# Substitutions in an antibody against an 8-oxo-dGTP diphosphatase

The target is an 8-oxo-dGTP diphosphatase from Acidobacteriaceae, or possibly one domain of it: MAKTHAPGPALRFVAAALIVRDKEVLIGQRRADQAMASLWEFPGGKIEPGESAQEALARELTEELGIQAEVGPAVTRIRHHYRHGGAVDLQFFAVRAFAGEINNQIYQQVRWVRLEDLPGYDFLAADRGLIRDLAAGKYL

The starting binder is an antibody Fv: VH: QVQLVQSGAEVKKPGASVKVSCETSGYTDTDRLVSWVRQAPGHGLEWMGWILFGEDYTNYAQKLQGRVTMTTDTSTSTAYMELRSLRSDDTAVYYCARKILGGPILAYWGQGTLVTVSS VL: DIQMTQSPSSVSASVGDRVTITCRASQGIINDVAWFQHKPGKAPKLLIYAASNLQSGVPSRFSGSGSGTDFTLTISSLQPEDFATYYCQQYRRSSGTFGQGTRLEIK

Folding the sequences together gives this model.
């Protein structure tokens, strides 16, 4: 795998959740004051040193949404290279059960969206292939 | 500064096809959904479908399945809507529209293209 | 598809009047409704989204309310430029359907 030597960041490892309820998945809209502002994403975050992907995801879901998630198996893994340099390695996990109520701590808004409706939202570039796959009934 | 400029009015016979263009300005990699909406005289707005700009990925209104094709050309920043097998009740003003990054909300509209199908 | 039913189909009103237009969804859409103003020869203009959020540049005399299935657009004091046709649209589903429209005319 070749990486650009532009002054962009190194490869980042991210865990994200496909939180599923009644054929809907939870998506979050990024804040207007952050990078890639107002685009949509699946909840999650960076895997820190010493964490497994599942541990990182459970931590992020508690911090971001106030829930204790049962983190299921990884359903897919995506590596995305940005045109200005840098890359992200995204692992997606099914979450079919959680304790607590969704208490949004970081997003402008959160939405439960049917899989076939996902293409109507502006997702991060790294997620575009997954959106098409989910809308076609893959992985869930 | 999103602007959408559409092709000019057209007159067609029943059974013909029409292809309306929509040149978009202010395109970015993150704002790619182009929707098409029409309004027949004396009628309300009717959603026709959408396309992801620069991709072969579409969603068409059920009543138009088989008669409509939406395409894009990234080199000219233009979206197209072709409606085939025209009927008199396809006479309408055709609009392209783009959404805000807050969800599928149609905030930006082209000026409209009148298509007249005379029998 | 989710059907949107507007009422009334037309309203006659004078400058300064308060006007209320309603829209009913055939199933629950939470607050995923937008309101548009449409004048002859012009493109539709977004007024309200998410049931109650005023789009940038839209006068504060326009307001929206409702949730679930019943939604309302209100113009608190009509101005001459407000005579137009008004549409609601659901965007809970990607096949975003419009209401039939409400024509607001000078009395």
């Amino acid at each position: 795998m070749a990486k650009t030597h532009a002054p962009g960041p190194a490869l980042r490892f991210v865990a994200a959740a496909l939180i599923v309820r009644d054929k809907e998945v939870l998506i979050g809209q990024r804040r207007a004051d952050q990078a890639m502002a107002s685009l949509w994403e699946f909840p999650g975050g960076k895997i820190e040193p010493g964490e497994s992907a599942q541990e990182a995801l459970a931590r992020e879901l508690t911090e971001e949404l106030g829930i204790q998630a049962e983190v299921g198996p990884a359903v897919t893994r995506i590596r995305h290279h940005y045109r200005h340099g840098g890359a992200v390695d995204l692992q997606f996990f099914a979450v079919r059960a959680f304790a607590g109520e969704i208490n949004n701590q970081i997003y402008q808004q959160v939405r439960w969206v049917r899989l076939e409706d996902l293409p109507g939202y502006d997702f991060l570039a790294a997620d575009r292939g997954l959106i098409r796959d989910l809308a076609a009934g893959k992985y869930l | 500064q999103v602007q959408l400029v559409q092709s000019g009015a057209e007159v067609k016979k029943p059974g013909a096809s029409v292809k309306v263009s929509c040149e978009t300005s202010g395109y970015t990699d993150t704002d790619r959904l182009v929707s098409w909406v029409r309004q027949a005289p004396g009628h309300g707005l009717e959603w026709m479908g959408w396309i992801l700009f620069g991709e072969d990925y579409t969603n068409y209104a059920q009543k138009l399945q088989g008669r409509v094709t939406m395409t894009t050309d990234t080199s000219t920043s233009t979206a197209y809507m072709e409606l085939r097998s025209l009927r008199s009740d396809d006479t309408a003003v055709y609009y392209c529209a783009r959404k805000i990054l807050g969800g599928p909300i149609l905030a930006y509209w082209g000026q409209g293209t009148l298509v007249t199908v005379s029998s | 598809d989710i059907q949107m039913t507007q009422s009334p189909s037309s309203v006659s009103a004078s400058v300064g009047d308060r006007v209320t237009i309603t829209c009913r969804a055939s199933q629950g859409i939470i607050n995923d409704v937008a309101w548009f103003q449409h004048k002859p020869g012009k493109a539709p203009k977004l007024l309200i989204y998410a049931a109650s959020n005023l789009q940038s540049g839209v006068p504060s005399r326009f307001s929206g309310s409702g949730s679930g299935t019943d939604f309302t657009l209100t113009i608190s004091s009509l101005q001459p430029e407000d005579f137009a046709t008004y549409y609601c649209q659901q965007y809970r589903r990607s096949s975003g359907t419009f209401g039939q429209g409400t024509r607001l005319e000078i009395k």

The site spans target strands carrying E24, Q29, S38, L39, R111 and R114, helical residues including E116, D117, P119, G120, R128 and R132, and a loop carrying Y121 and D122. Binder residues are labelled heavy or light, and numbering is sequential along each chain.

All structures and outcomes here are computed predictions, so real binding may differ. Each mutant is built on the current lead, initially the starting design, and compared with it.

## 1. Heavy K99->Y

Taken alone, heavy K99->Y is predicted to make binding much weaker. The lysine, in CDR-H3, forms a salt bridge with target D122, whereas the tyrosine mutant cannot be placed reliably on the target. A bulky, uncharged ring may fit poorly beside this aspartate. The lysine stays.

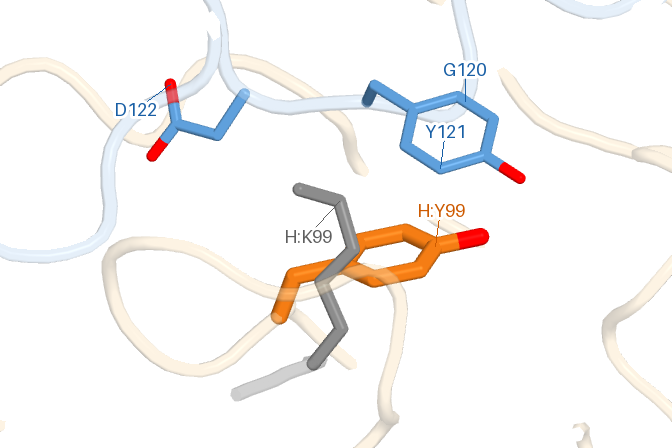
Heavy K99->Y beside target G120, Y121 and D122, with the old side chain gray, the new one orange and target residues blue. Here and below, any dashes link polar atoms that lie close in one sampled model; the text counts only contacts that most of the models share.

## 2. Heavy K99->E and light R92->M

When it comes to heavy K99->E with light R92->M, predicted binding gets far worse. Light R92, in CDR-L3, pairs with target E24 and hydrogen-bonds to the backbone of target W112. Methionine's side chain offers neither interaction, and glutamate at heavy 99 could repel target D122. No dependable pose emerges to separate these explanations, and both substitutions are dropped.

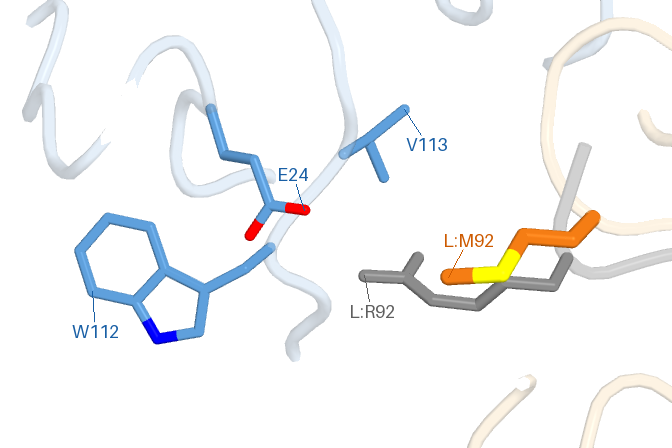
Light R92->M near target E24, W112 and V113, with the mutant laid onto the earlier design's pose.

## 3. Heavy L101->M and light R93->K

Heavy L101->M with light R93->K is expected to give a much looser binder. Heavy L101 rests against target S38 and D122, and its backbone hydrogen-bonds to target Q29. Light R93 lies along target R114 and forms salt bridges with target E116 and D117. Both substitutions look conservative, but lysine lacks the broad guanidinium group that helps arginine reach two acids. The mutant's placement is too uncertain to confirm this, and the lead is unchanged.

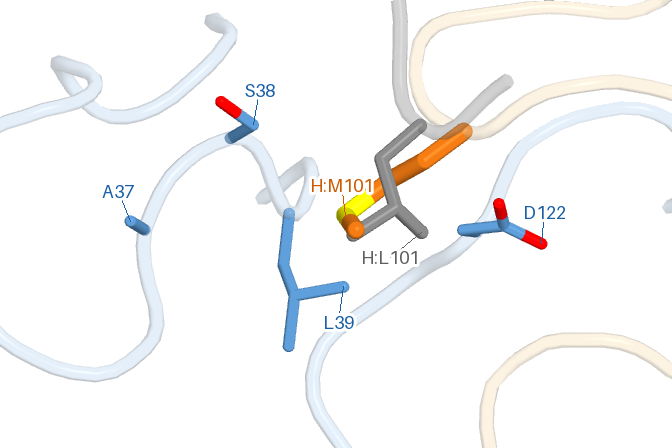
Heavy L101->M beside target A37, S38, L39 and D122.

## 4. Heavy Y57->Q and light S94->R

By the model's reckoning, heavy Y57->Q with light S94->R makes a far weaker binder. The CDR-H2 tyrosine covers target P119 and R132, while the serine hydrogen-bonds closely with target D117. Glutamine gives up the ring, and arginine may be too long for the serine's niche despite its complementary charge. The mutant has no trustworthy pose, and neither substitution is kept.

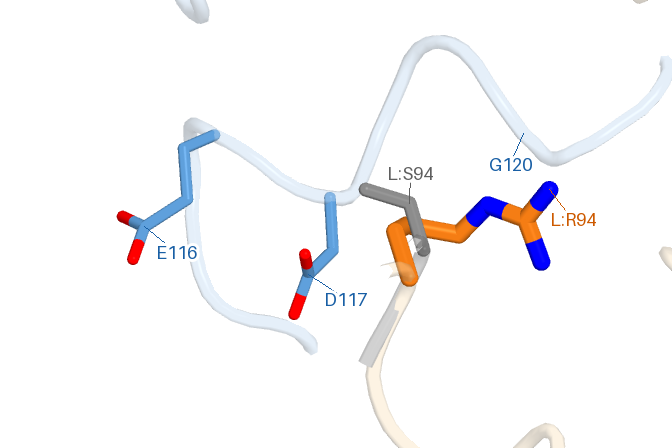
Light S94->R beside target E116, D117 and G120.

## 5. Heavy K99->N and heavy L101->F

The mutant with heavy K99->N and heavy L101->F is predicted to bind about as tightly as the current lead. The asparagine only grazes target D122. The phenylalanine preserves the backbone bond to target Q29 but loses leucine's packing. The salt bridge at heavy 99 thus appears dispensable in this combination, although the contacts do not show what compensates. The lead stands.

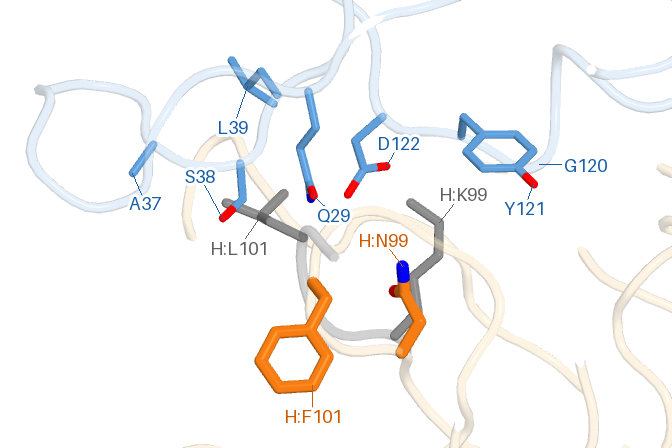
Heavy L101->F and K99->N among target Q29, S38, L39, Y121 and D122.

## 6. Heavy L101->F and light R93->K

With heavy L101->F and light R93->K, expected binding falls sharply. No convincing complex forms to compare with leucine's packing on target S38 or arginine's bridges to target E116 and D117. Phenylalanine is tolerated in mutant 5, and this lysine also appears in mutant 3, so suspicion falls on the lysine, though it is not tested alone. The pair is discarded.

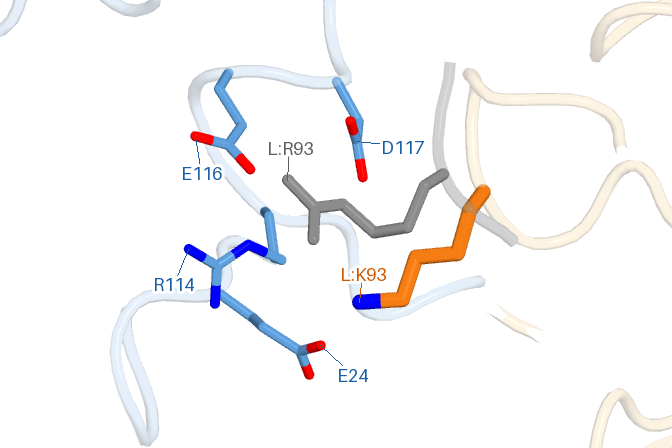
Light R93->K near target E24, R114, E116 and D117.

## 7. Heavy E55->D and light S94->T

Heavy E55->D with light S94->T is expected to yield a tighter binder. The shorter acid in CDR-H2 keeps its salt bridge to target R132 and now packs against it too. Threonine retains serine's hydroxyl and its bonds to target D117. Nearby, heavy L52 meets target P119, and heavy Y57 shifts from target R132 to A135. A snugger CDR-H2 may explain the gain, but either substitution could contribute. This mutant becomes the current lead.

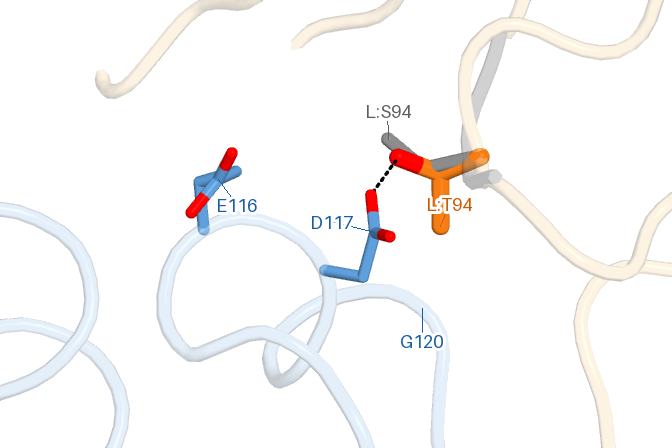
Light S94->T beside target E116, D117 and G120.

## 8. Light D32->S and light R93->G

The model rates light D32->S with light R93->G as a much weaker binder. Light D32, in CDR-L1, pairs with target R111, and light R93 with target E116 and D117. Removing both charges plausibly unmoors the light chain, and the mutant finds no reliable position on the target. Both original residues remain.

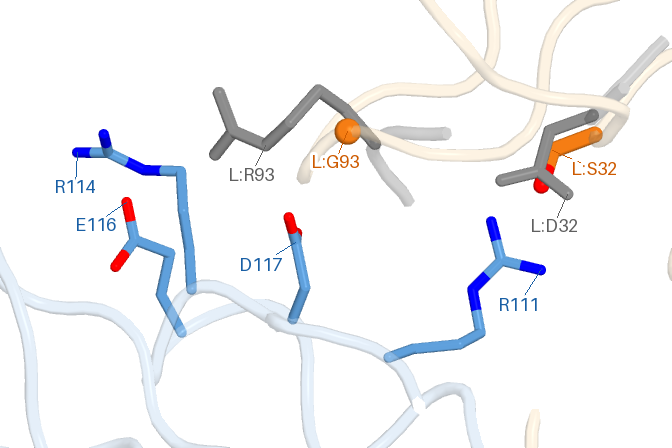
Light R93->G and D32->S near target R111, R114, E116 and D117, with the mutant laid onto the earlier design's pose.

## 9. Heavy L33->Q and heavy L101->F

Together, heavy L33->Q and heavy L101->F are predicted to strengthen binding. In CDR-H1, leucine only brushes target P119 and G120, whereas glutamine hydrogen-bonds to the backbone of target G120. At heavy 101, leucine's contact with target D122 gives way to ring packing on target S38 and L39. Heavy W50 also reaches target G120, while heavy Y57 returns to target R132. The new bond and broader packing could both help, and the pair joins the current lead.

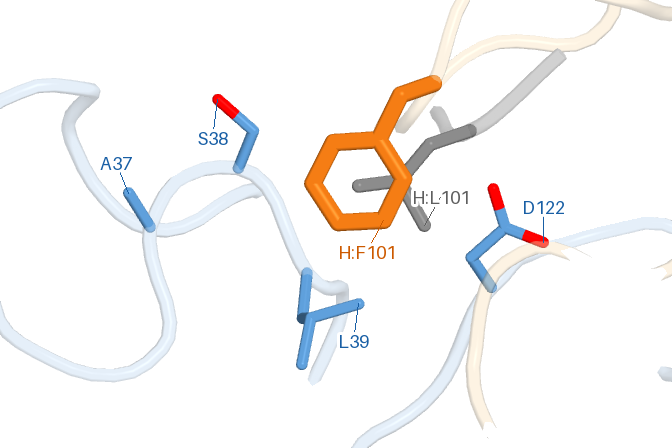
Heavy L101->F beside target A37, S38, L39 and D122.

## 10. Heavy R32->E

For heavy R32->E, computed binding gets much worse. This CDR-H1 arginine sits near target R128 and R132, so reversing its charge looks attractive on paper. Yet the mutant has no credible pose, and the contacts do not explain why. The arginine may help shape its own loop, and it stays.

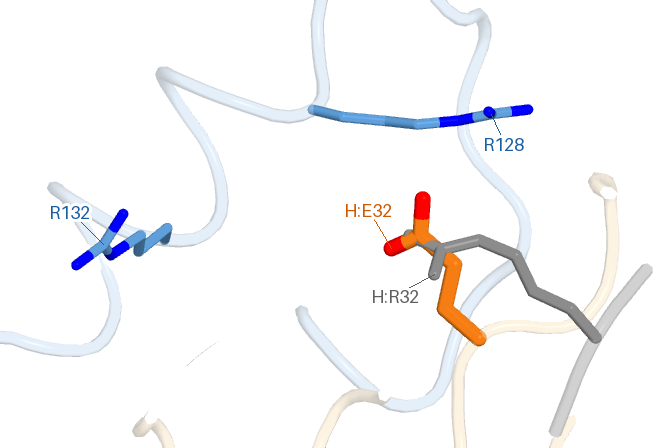
Heavy R32->E near target R128 and R132.

## 11. Heavy P104->Q

Heavy P104->Q is expected to produce a far tighter binder. In the current lead, this CDR-H3 proline has no persistent contact with the target. Glutamine hydrogen-bonds to the backbone of target G120 and lies against target Y121, while heavy F101 gains contact with target D122. Glycine leaves its backbone accessible, which probably suits a long, neutral amide. Here the gain belongs to one substitution, and it is carried forward.

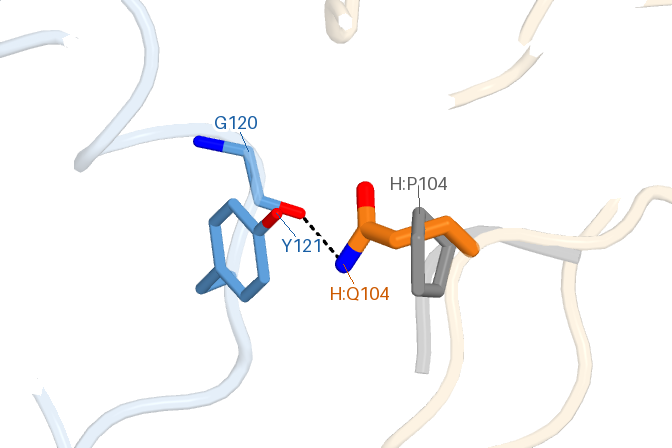
Heavy P104->Q beside target G120 and Y121.

## 12. Heavy L52->E and light R92->K

By the model's estimate, heavy L52->E with light R92->K is a weaker binder. Leucine only skims target P119, while glutamate forms salt bridges with target R128 and R132. The new lysine keeps the bridge to target E24 but loses the bond to target W112. Heavy K99 also loses its bridge to target D122, and heavy Q33 shifts from target G120 to P119. These disturbances may outweigh the new charge pairs. The lead is retained.

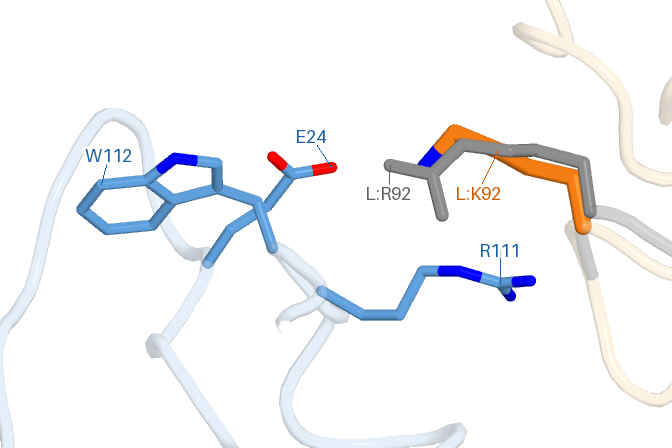
Light R92->K near target E24, R111 and W112.

## 13. Heavy Y57->M and light T94->N

The mutant carrying heavy Y57->M and light T94->N is predicted to bind less tightly than the current lead. Methionine still touches target P119 and R132, though without a flat ring. Threonine bonds to target D117 through both its backbone and side chain, and now also packs against target G120 and Y121. Asparagine contacts only target D117, bonding to its backbone. The poorer fit at either position could be responsible, and neither substitution is adopted.

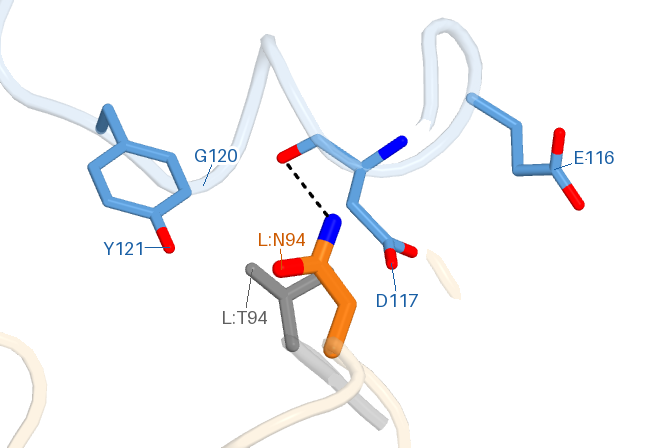
Light T94->N beside target E116, D117, G120 and Y121.

## 14. Heavy L52->F and heavy G103->D

With heavy L52->F and heavy G103->D, predicted binding declines. Phenylalanine packs against target P119 and G120, more than leucine manages. The CDR-H3 glycine only just reaches target D122, and the aspartate instead grazes target Q109. Heavy K99 loses its bridge to target D122, which may signal a displaced loop rather than be the cause, given mutant 5. The lead is unchanged.

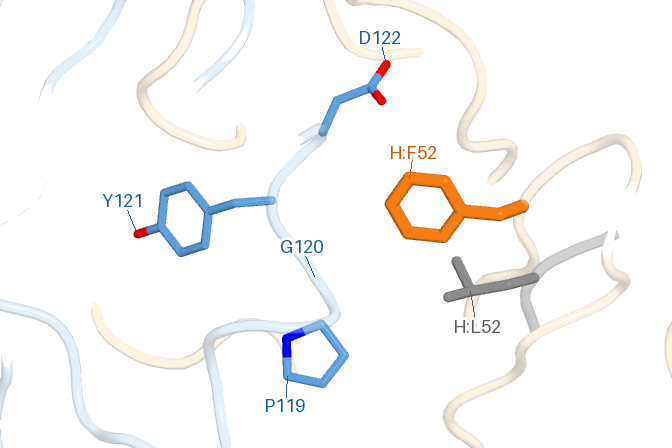
Heavy L52->F beside target P119, G120, Y121 and D122.

## What this target wants from a binder

The best design is mutant 11, predicted to bind far more tightly than the start, and in a confident pose. It carries heavy L33->Q, E55->D, L101->F and P104->Q, plus light S94->T.

Its sequence is: VH: QVQLVQSGAEVKKPGASVKVSCETSGYTDTDRQVSWVRQAPGHGLEWMGWILFGDDYTNYAQKLQGRVTMTTDTSTSTAYMELRSLRSDDTAVYYCARKIFGGQILAYWGQGTLVTVSS VL: DIQMTQSPSSVSASVGDRVTITCRASQGIINDVAWFQHKPGKAPKLLIYAASNLQSGVPSRFSGSGSGTDFTLTISSLQPEDFATYYCQQYRRTSGTFGQGTRLEIK

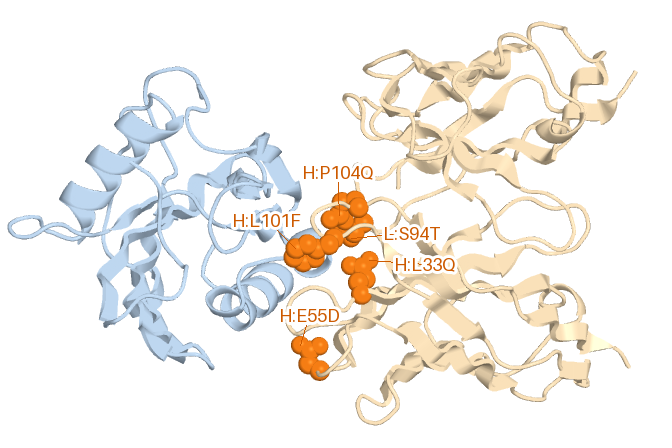
The final complex, with the target pale blue, the binder pale orange and side chains that differ from the start as orange spheres.

The predictions favor neutral amides that reach the backbone of target G120: glutamine at heavy 104 most clearly, and probably at heavy 33. Around them, they favor rings at heavy 50 and 57 over target P119, a ring at heavy 101 against target L39, and a short acid at heavy 55 for target R132. Heavy K99 pairs with target D122, although asparagine is tolerated there alongside heavy F101.

On the light chain, the predictions favor an acid at 32 for target R111, arginines at 92 and 93 for target E24, E116 and D117, and a small hydroxyl side chain at 94. Most of this evidence comes from paired substitutions, so individual roles remain inferred.

The predictions argue against tyrosine at heavy 99 and glutamate at heavy 32 and, less directly, against swapping the light arginines for lysine or adding charge or bulk at heavy 52 and 103. New contacts seem to help only when the surrounding fit survives.